Scientist: The site on this bacterial DUF427 domain-containing protein mixes aromatic rings, prolines and charged groups across strands and loops. How does a helical minibinder cover the greasy parts while satisfying the polar ones?

The target is: MTQGHTITVERSDRHVRVVHDGHVIAESDRTLVLRETGCPPRYYLPAEDVRLDLLAPSDTHTYCPFKGTASYWSLPGAPDLVWSYPDPKPEVAEIKGRLCFYDVEVS

The starting binder is: MKEKKEMLDIMINILEIEKGKTDNEDIKELLDDFIKMFESYKKAERFAEDMFEHNFYIAIMFFEEFKEENQ

A model of the two together, with the target as the first chain:
């Protein structure tokens, strides 16, 4: 039934860098890239590569039938631009606890 | 925004109507999952714009494929 929709998770060799208001808040060579039909690629960074001290936890949660419930974080002046799946669905278990940002630089 | 919340209400209503047309429990569960997704987006103070757009198209794609398989 779902042959037209796929999700893959792969290790990425790409350098991923997150800049907010001129400051580097995350940078990693150890990301997982999640590719989903109809979506741009999303890079999930290990938490240790993220300036967690700069993130404010949010009460926002959203549900995805394929990935589970996302928890969100805010950056100064930018609410809910960072998310994570603390208990992802089995098909994407690899992204557990990694953080994903809307705007990243990939090189 | 108010415009996106109105779009979410329209989409949820469409899914509820389609759910009422079927006795297939697998179809009902699929529709309920997407309804749950869109309901969660209504409660979010700020919309993740690309999540909304992509998940909307994904829901339509799954629904259309499912209808074709069950004709």
């Amino acid at each position: 039934m779902t042959q037209g929709h796929t999700i893959t998770v792969e290790r990425s060799d790409r350098h991923v860098r997150v800049v907010h208001d001129g400051h580097v808040i995350a940078e990693s060579d150890r990301t997982l890239v999640l590719r989903e039909t109809g979506c741009p690629p999303r890079y999930y960074l290990p938490a240790e590569d993220v300036r967690l001290d700069l993130l404010a936890p949010s009460d926002t949660h959203t549900y995805c039938p394929f990935k589970g419930t996302a928890s969100y974080w805010s950056l100064p002046g930018a609410p809910d631009l960072v998310w994570s799946y603390p208990d992802p669905k089995p098909e994407v278990a690899e992204i557990k606890g990694r953080l994903c940002f809307y705007d990243v630089e990939v090189s | 925004m108010k415009e996106k919340k109105e779009m979410l209400d329209i989409m949820i209503n469409i899914l509820e109507i389609e759910k009422g047309k079927t006795d297939n429990e697998d179809i009902k569960e699929l529709l309920d999952d997407f309804i749950k997704m869109f309901e969660s987006y209504k409660k979010a103070e700020r919309f993740a714009e690309d999540m909304f757009e992509h998940n909307f198209y994904i829901a339509i794609m799954f629904f259309e494929e499912f209808k074709e398989e069950n004709q």

Colleague: Initially, the binder's second helix lies against target T62, Y63, P65 and F66. The following loop reaches target P79 and Y102, and the third helix runs from target W83 to H5. All structures and binding effects here are computed, and only experiments could confirm them.

Scientist: Would you expect F34->L + E65->D to help this binder engage the target?

Colleague: No, it should hinder engagement. Leucine loses the ring's packing against target P65 and F66, while the shorter aspartate drops a hydrogen bond to target G4's backbone. Either loss could matter.

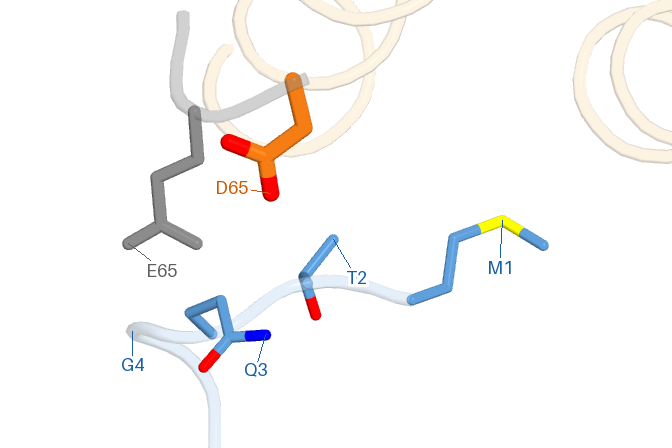
E65->D near target M1, T2, Q3 and G4, with the old side chain gray, the new one orange and target residues blue. Dashes in these pictures mark polar contacts in a single prediction; only those that persist from model to model count as bonds in the text.

Scientist: Give me a call on K36->Q + F47->L: keep, cut, or indifferent?

Colleague: Keep; predicted binding improves, so both carry forward. Glutamine preserves lysine's packing on target Y63. In the loop, leucine reaches target Y72, where phenylalanine had no steady partner, and binder R46 gains a salt bridge to target D80. The smaller residue may let the loop settle.

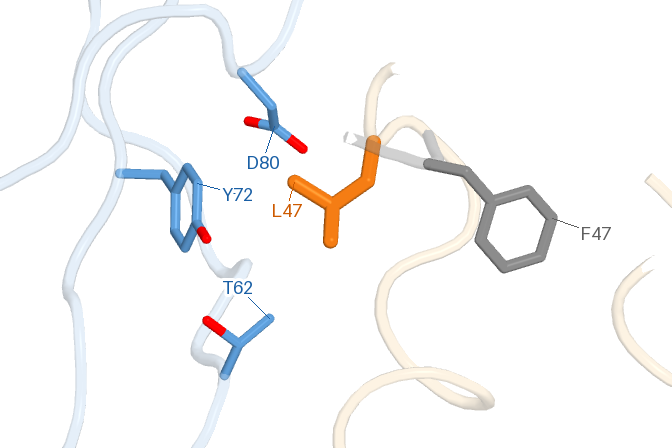
F47->L beside target T62, Y72 and D80.

Scientist: Is D26->R + M51->D an improvement over the best design so far?

Colleague: No, it's a predicted step backward. Binder position 26 has no steady contact either way. Third-helix M51 packs against target W83 and Y102, but aspartate touches neither, and the binder shifts. A short, charged group probably suits those rings poorly.

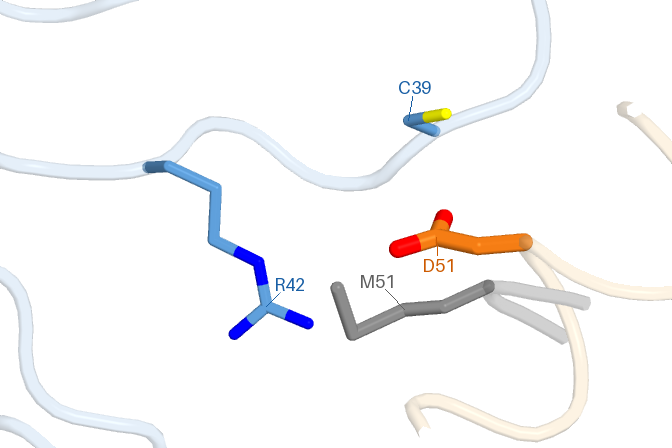
M51->D near target C39 and R42, with the old binder overlaid on the new pose.

Scientist: Tell me whether Q36->D + M61->P gains or loses affinity.

Colleague: It loses predicted affinity. Aspartate still packs on target Y63, and methionine only grazed target G4, so contacts explain little. Proline may disturb the third helix, since it lacks a backbone hydrogen-bond donor.

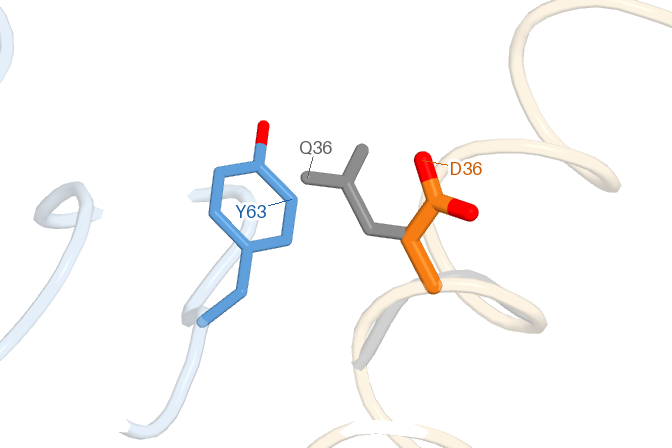
Q36->D beside target Y63.

Scientist: Summarise the binding consequence of D33->Y + E65->Y.

Colleague: Sharply reduced binding is predicted, with no reliable pose. Binder D33 hydrogen-bonds to target Y63 and packs against it and P65, while E65 only brushes target T2. Tyrosine might crowd the first spot, but neither swap is isolated.

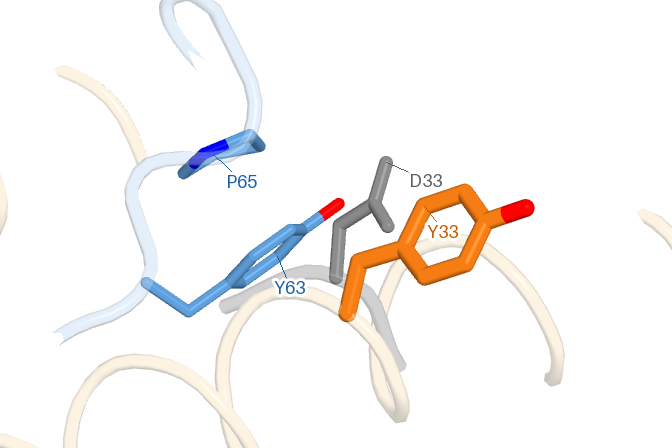
D33->Y with target Y63 and P65.

Scientist: Should F34->Y + F62->V help engagement?

Colleague: No, it should hinder it badly. Tyrosine retains the packing on target P65 and F66. Valine gives up phenylalanine's contact with target F66 and only grazes H5, and the binder's loop loses target Y72, P79 and D80. Lost bulk or the added hydroxyl could be responsible.

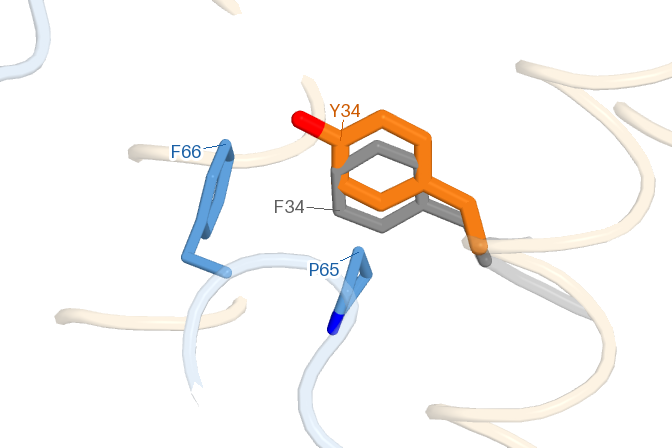
F34->Y against target P65 and F66.

Scientist: Keep or cut A44->G + L47->P?

Colleague: Cut; modelled binding worsens greatly. Binder position 44 makes only glancing contacts either way. Proline trades leucine's contact with target Y72 for Y102, while the salt bridge to target D80 and the packing on W83 disappear. Both swaps alter backbone flexibility, plausibly reshaping the loop.

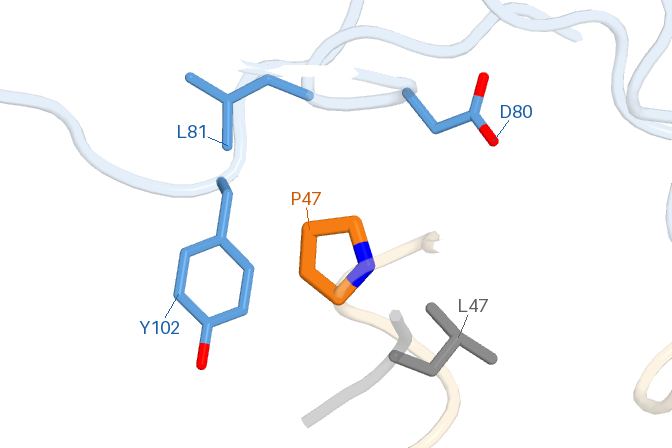
L47->P near target D80, L81 and Y102, with the old binder overlaid on the new pose.

Scientist: Does M37->G + F62->E improve on the best design so far?

Colleague: No, it's a large predicted step backward. Glycine all but abandons methionine's packing on target Y63 and P65. Glutamate meets target T2 instead of H5 and F66, and the binder shifts. Removing nonpolar surface from both helices probably undermines the fit.

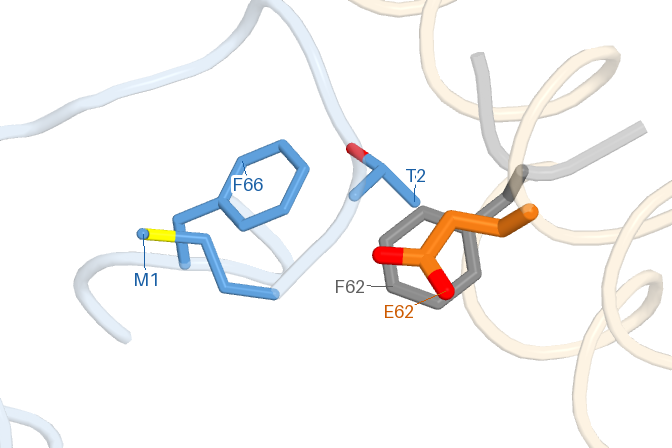
F62->E near target M1, T2 and F66, with the old binder overlaid on the new pose.

Scientist: Does S40->T + A48->P gain or lose affinity?

Colleague: It gains predicted affinity, and both swaps stay. Threonine keeps serine's packing on target T62 and its hydrogen bond to the Y63 backbone. Proline retains alanine's contact with target Y102 and adds L81. It may also stiffen the loop usefully, though the credit can't be divided.

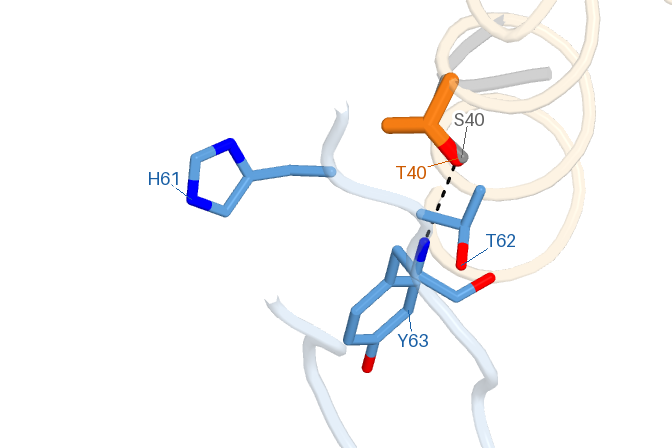
S40->T beside target H61, T62 and Y63.

Scientist: What is the binding consequence of M51->E + I58->F?

Colleague: Greatly reduced binding is expected. In the third helix, phenylalanine keeps isoleucine's contact with target H5 and adds F66. However, glutamate loses target W83 and Y102, and binder R46 loses its partners. Again, charge seems a poor substitute for methionine.

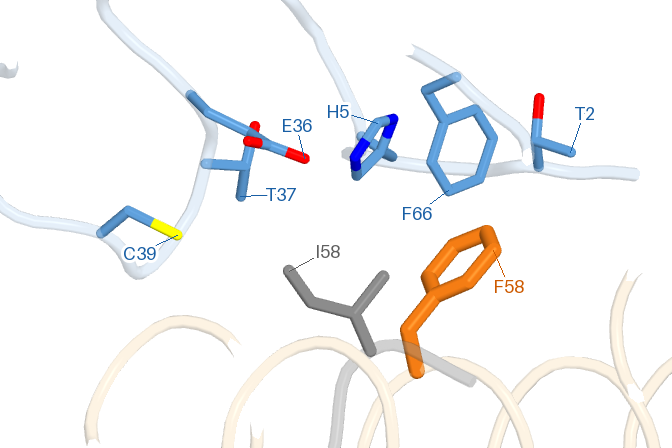
I58->F among target T2, H5, E36, T37, C39 and F66.

Scientist: Would you expect D9->N + M51->D to help?

Colleague: No, it should hinder engagement severely. Binder position 9, in the first helix, has no steady contact before or after. Aspartate leaves target W83 and Y102, merely brushing C39, and the pose moves. Methionine's removal is the likelier cause.

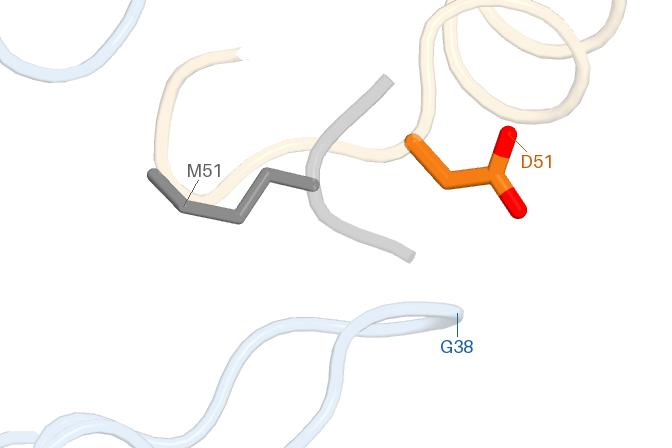
M51->D near target G38, with the old binder overlaid on the new pose.

Scientist: Your call on L47->F + E69->T?

Colleague: Cut; predicted binding falls steeply. Binder position 69 lacks a steady partner either way. Leucine packs on target Y72 and D80, whereas phenylalanine only skims Y72 and Y102. Binder D50 gains a salt bridge to target R42, but R46 loses its bridge to target D80. The ring seems to fit this loop less well.

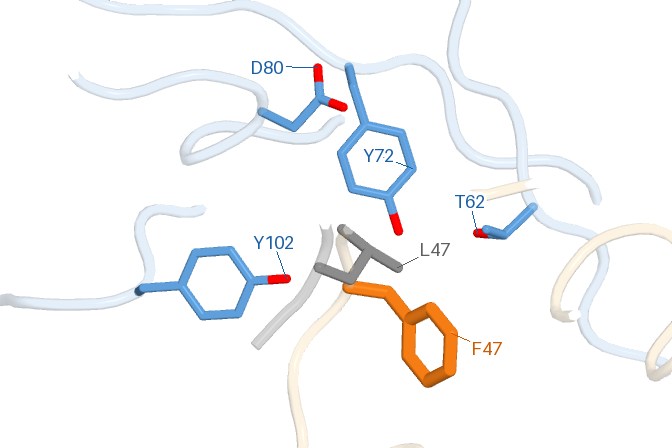
L47->F among target T62, Y72, D80 and Y102.

Scientist: Is P48->F + I58->H an improvement?

Colleague: No, it's a major predicted setback, and the binder's placement becomes uncertain. The swaps replace proline against target L81 and Y102, and isoleucine against target H5. Either aromatic ring might fit badly, but its contacts can't be read.

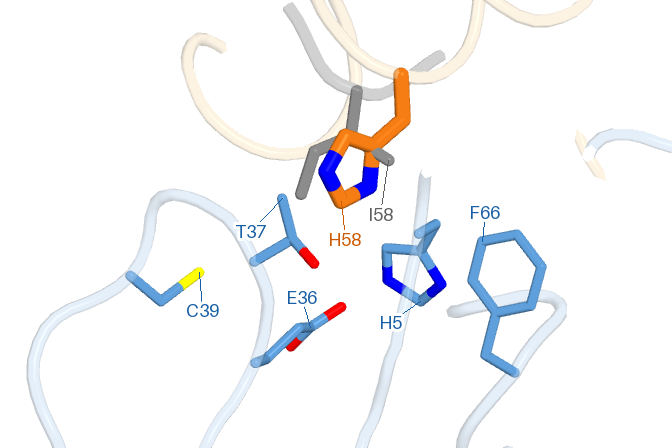
I58->H near target H5, E36, T37, C39 and F66, with the variant overlaid on the earlier pose.

Scientist: Tell me whether M37->R + F66->R gains or loses affinity.

Colleague: It loses much predicted affinity, and no dependable pose emerges. The binder's own F66 has no steady target contact, while M37 rests on target Y63 and P65. Arginine may bring charge where nonpolar packing is preferred.

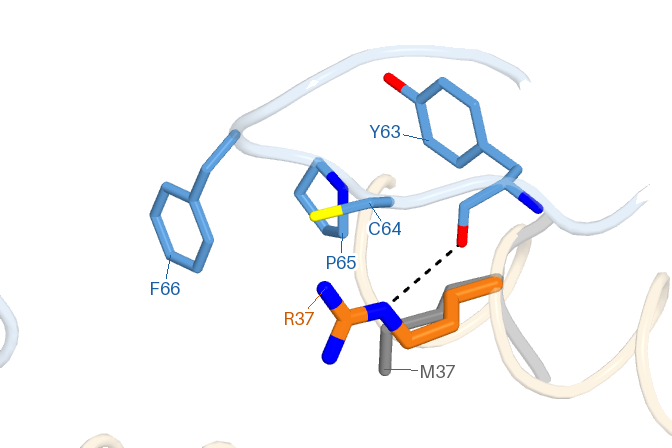
M37->R with target Y63, C64, P65 and F66.

Scientist: Summarise what F38->L + Y41->H does to binding.

Colleague: Enhanced binding is predicted, so both are retained. In the second helix, position 38 has no steady target contact either way, and histidine packs on target T62 as tyrosine did. Farther off, binder H54 gains a hydrogen bond to target E36, and binder E65 one to target Q3's backbone. A subtle repositioning might explain it.

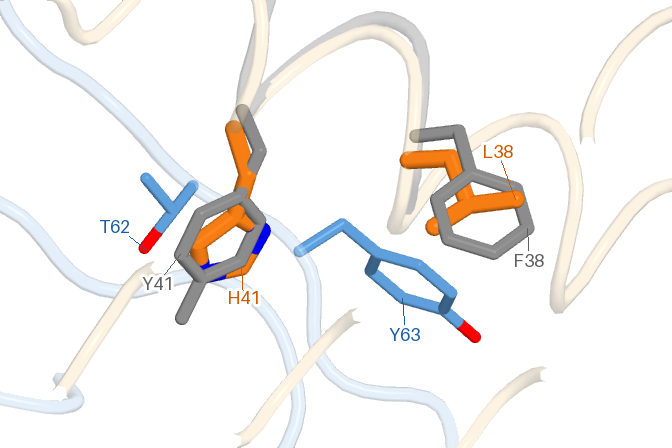
Y41->H + F38->L near target T62 and Y63.

Scientist: Should F34->I + L47->F help the binder engage?

Colleague: No, it should hinder it considerably. Isoleucine loses the ring's packing on target P65 and F66, phenylalanine loses leucine's on target Y72, and binder R46 lets go of target S58, P79 and D80. Apparently, being hydrophobic isn't enough at these positions; shape matters too.

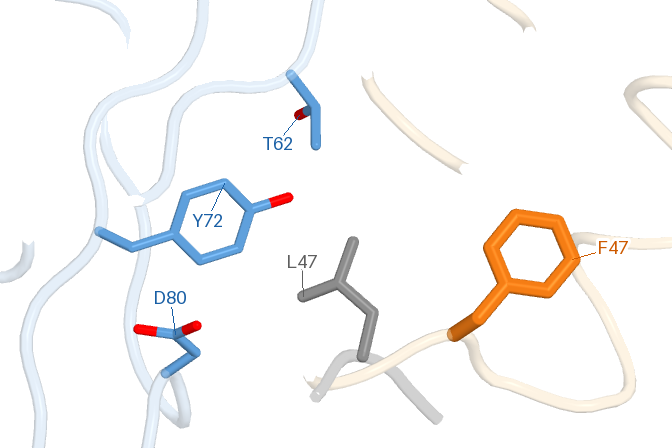
L47->F beside target T62, Y72 and D80.

Scientist: Keep, cut, or indifferent on N55->A + I58->W?

Colleague: Cut; computed binding worsens. Binder position 55 has no steady partner before or after. Tryptophan gives up isoleucine's packing on target H5 and only grazes E36 and T37, while binder M61 also loses target H5. The ring may be too bulky here.

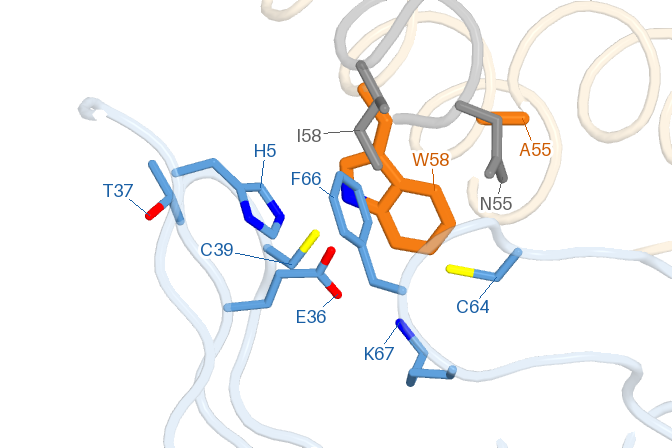
I58->W + N55->A near target H5, E36, T37, C39, C64, F66 and K67.

Scientist: Does P48->I + D50->T beat the best design so far?

Colleague: No, it's a large predicted step backward, without a trustworthy pose. It replaces the proline against target L81 and Y102, and the aspartate that hydrogen-bonds to Y102. Disturbing two neighbors of that tyrosine may be too much.

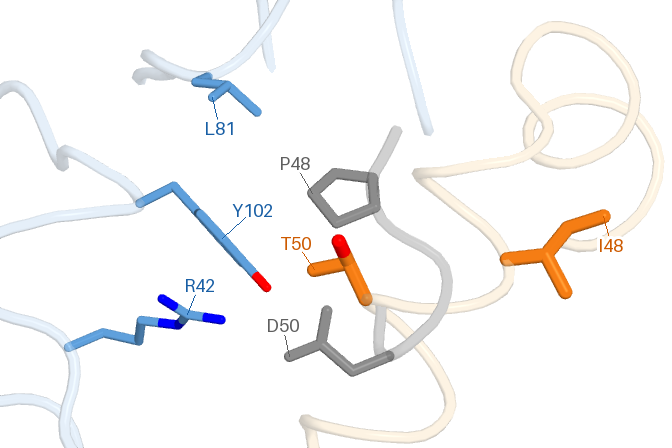
D50->T + P48->I near target R42, L81 and Y102, with the variant overlaid on the earlier pose.

Scientist: Which design comes out best overall?

Colleague: The one carrying K36->Q + F38->L + S40->T + Y41->H + F47->L + A48->P. Its predicted binding is far better than the starting design's, and its interface is confidently modelled.

Its sequence is: MKEKKEMLDIMINILEIEKGKTDNEDIKELLDDFIQMLETHKKAERLPEDMFEHNFYIAIMFFEEFKEENQ

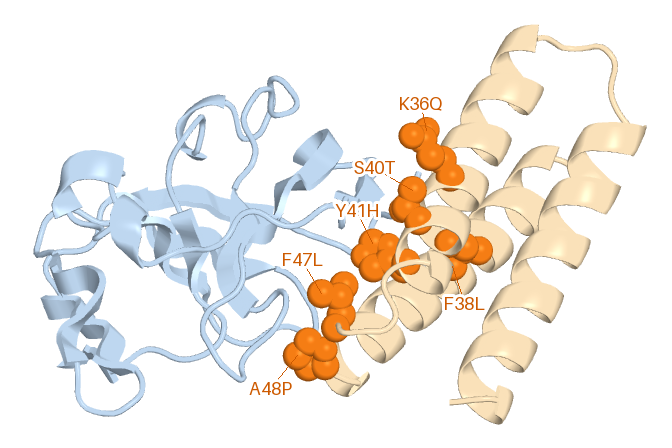
The final complex, with the target pale blue, the binder pale orange and changed side chains as orange spheres.

Scientist: So what does this target want from a binder?

Colleague: On the second helix, the predictions favor nonpolar F34 and M37 covering the target's Y63, P65 and F66 patch, with D33 and T40 supplying hydrogen bonds to target Y63. In the loop, they favor R46 pairing with target D80, and compact L47 and P48 against target Y72, L81 and Y102. On the third helix, they favor D50 bonding to target Y102, nonpolar M51 against target W83, H54 bonding to target E36, and I58 against target H5.

They disfavor acids at binder position 51, aromatic rings at 47 or 58, replacing F34, M37 or F62, and proline within the third helix. Because the swaps come in pairs, each single-position preference remains an inference.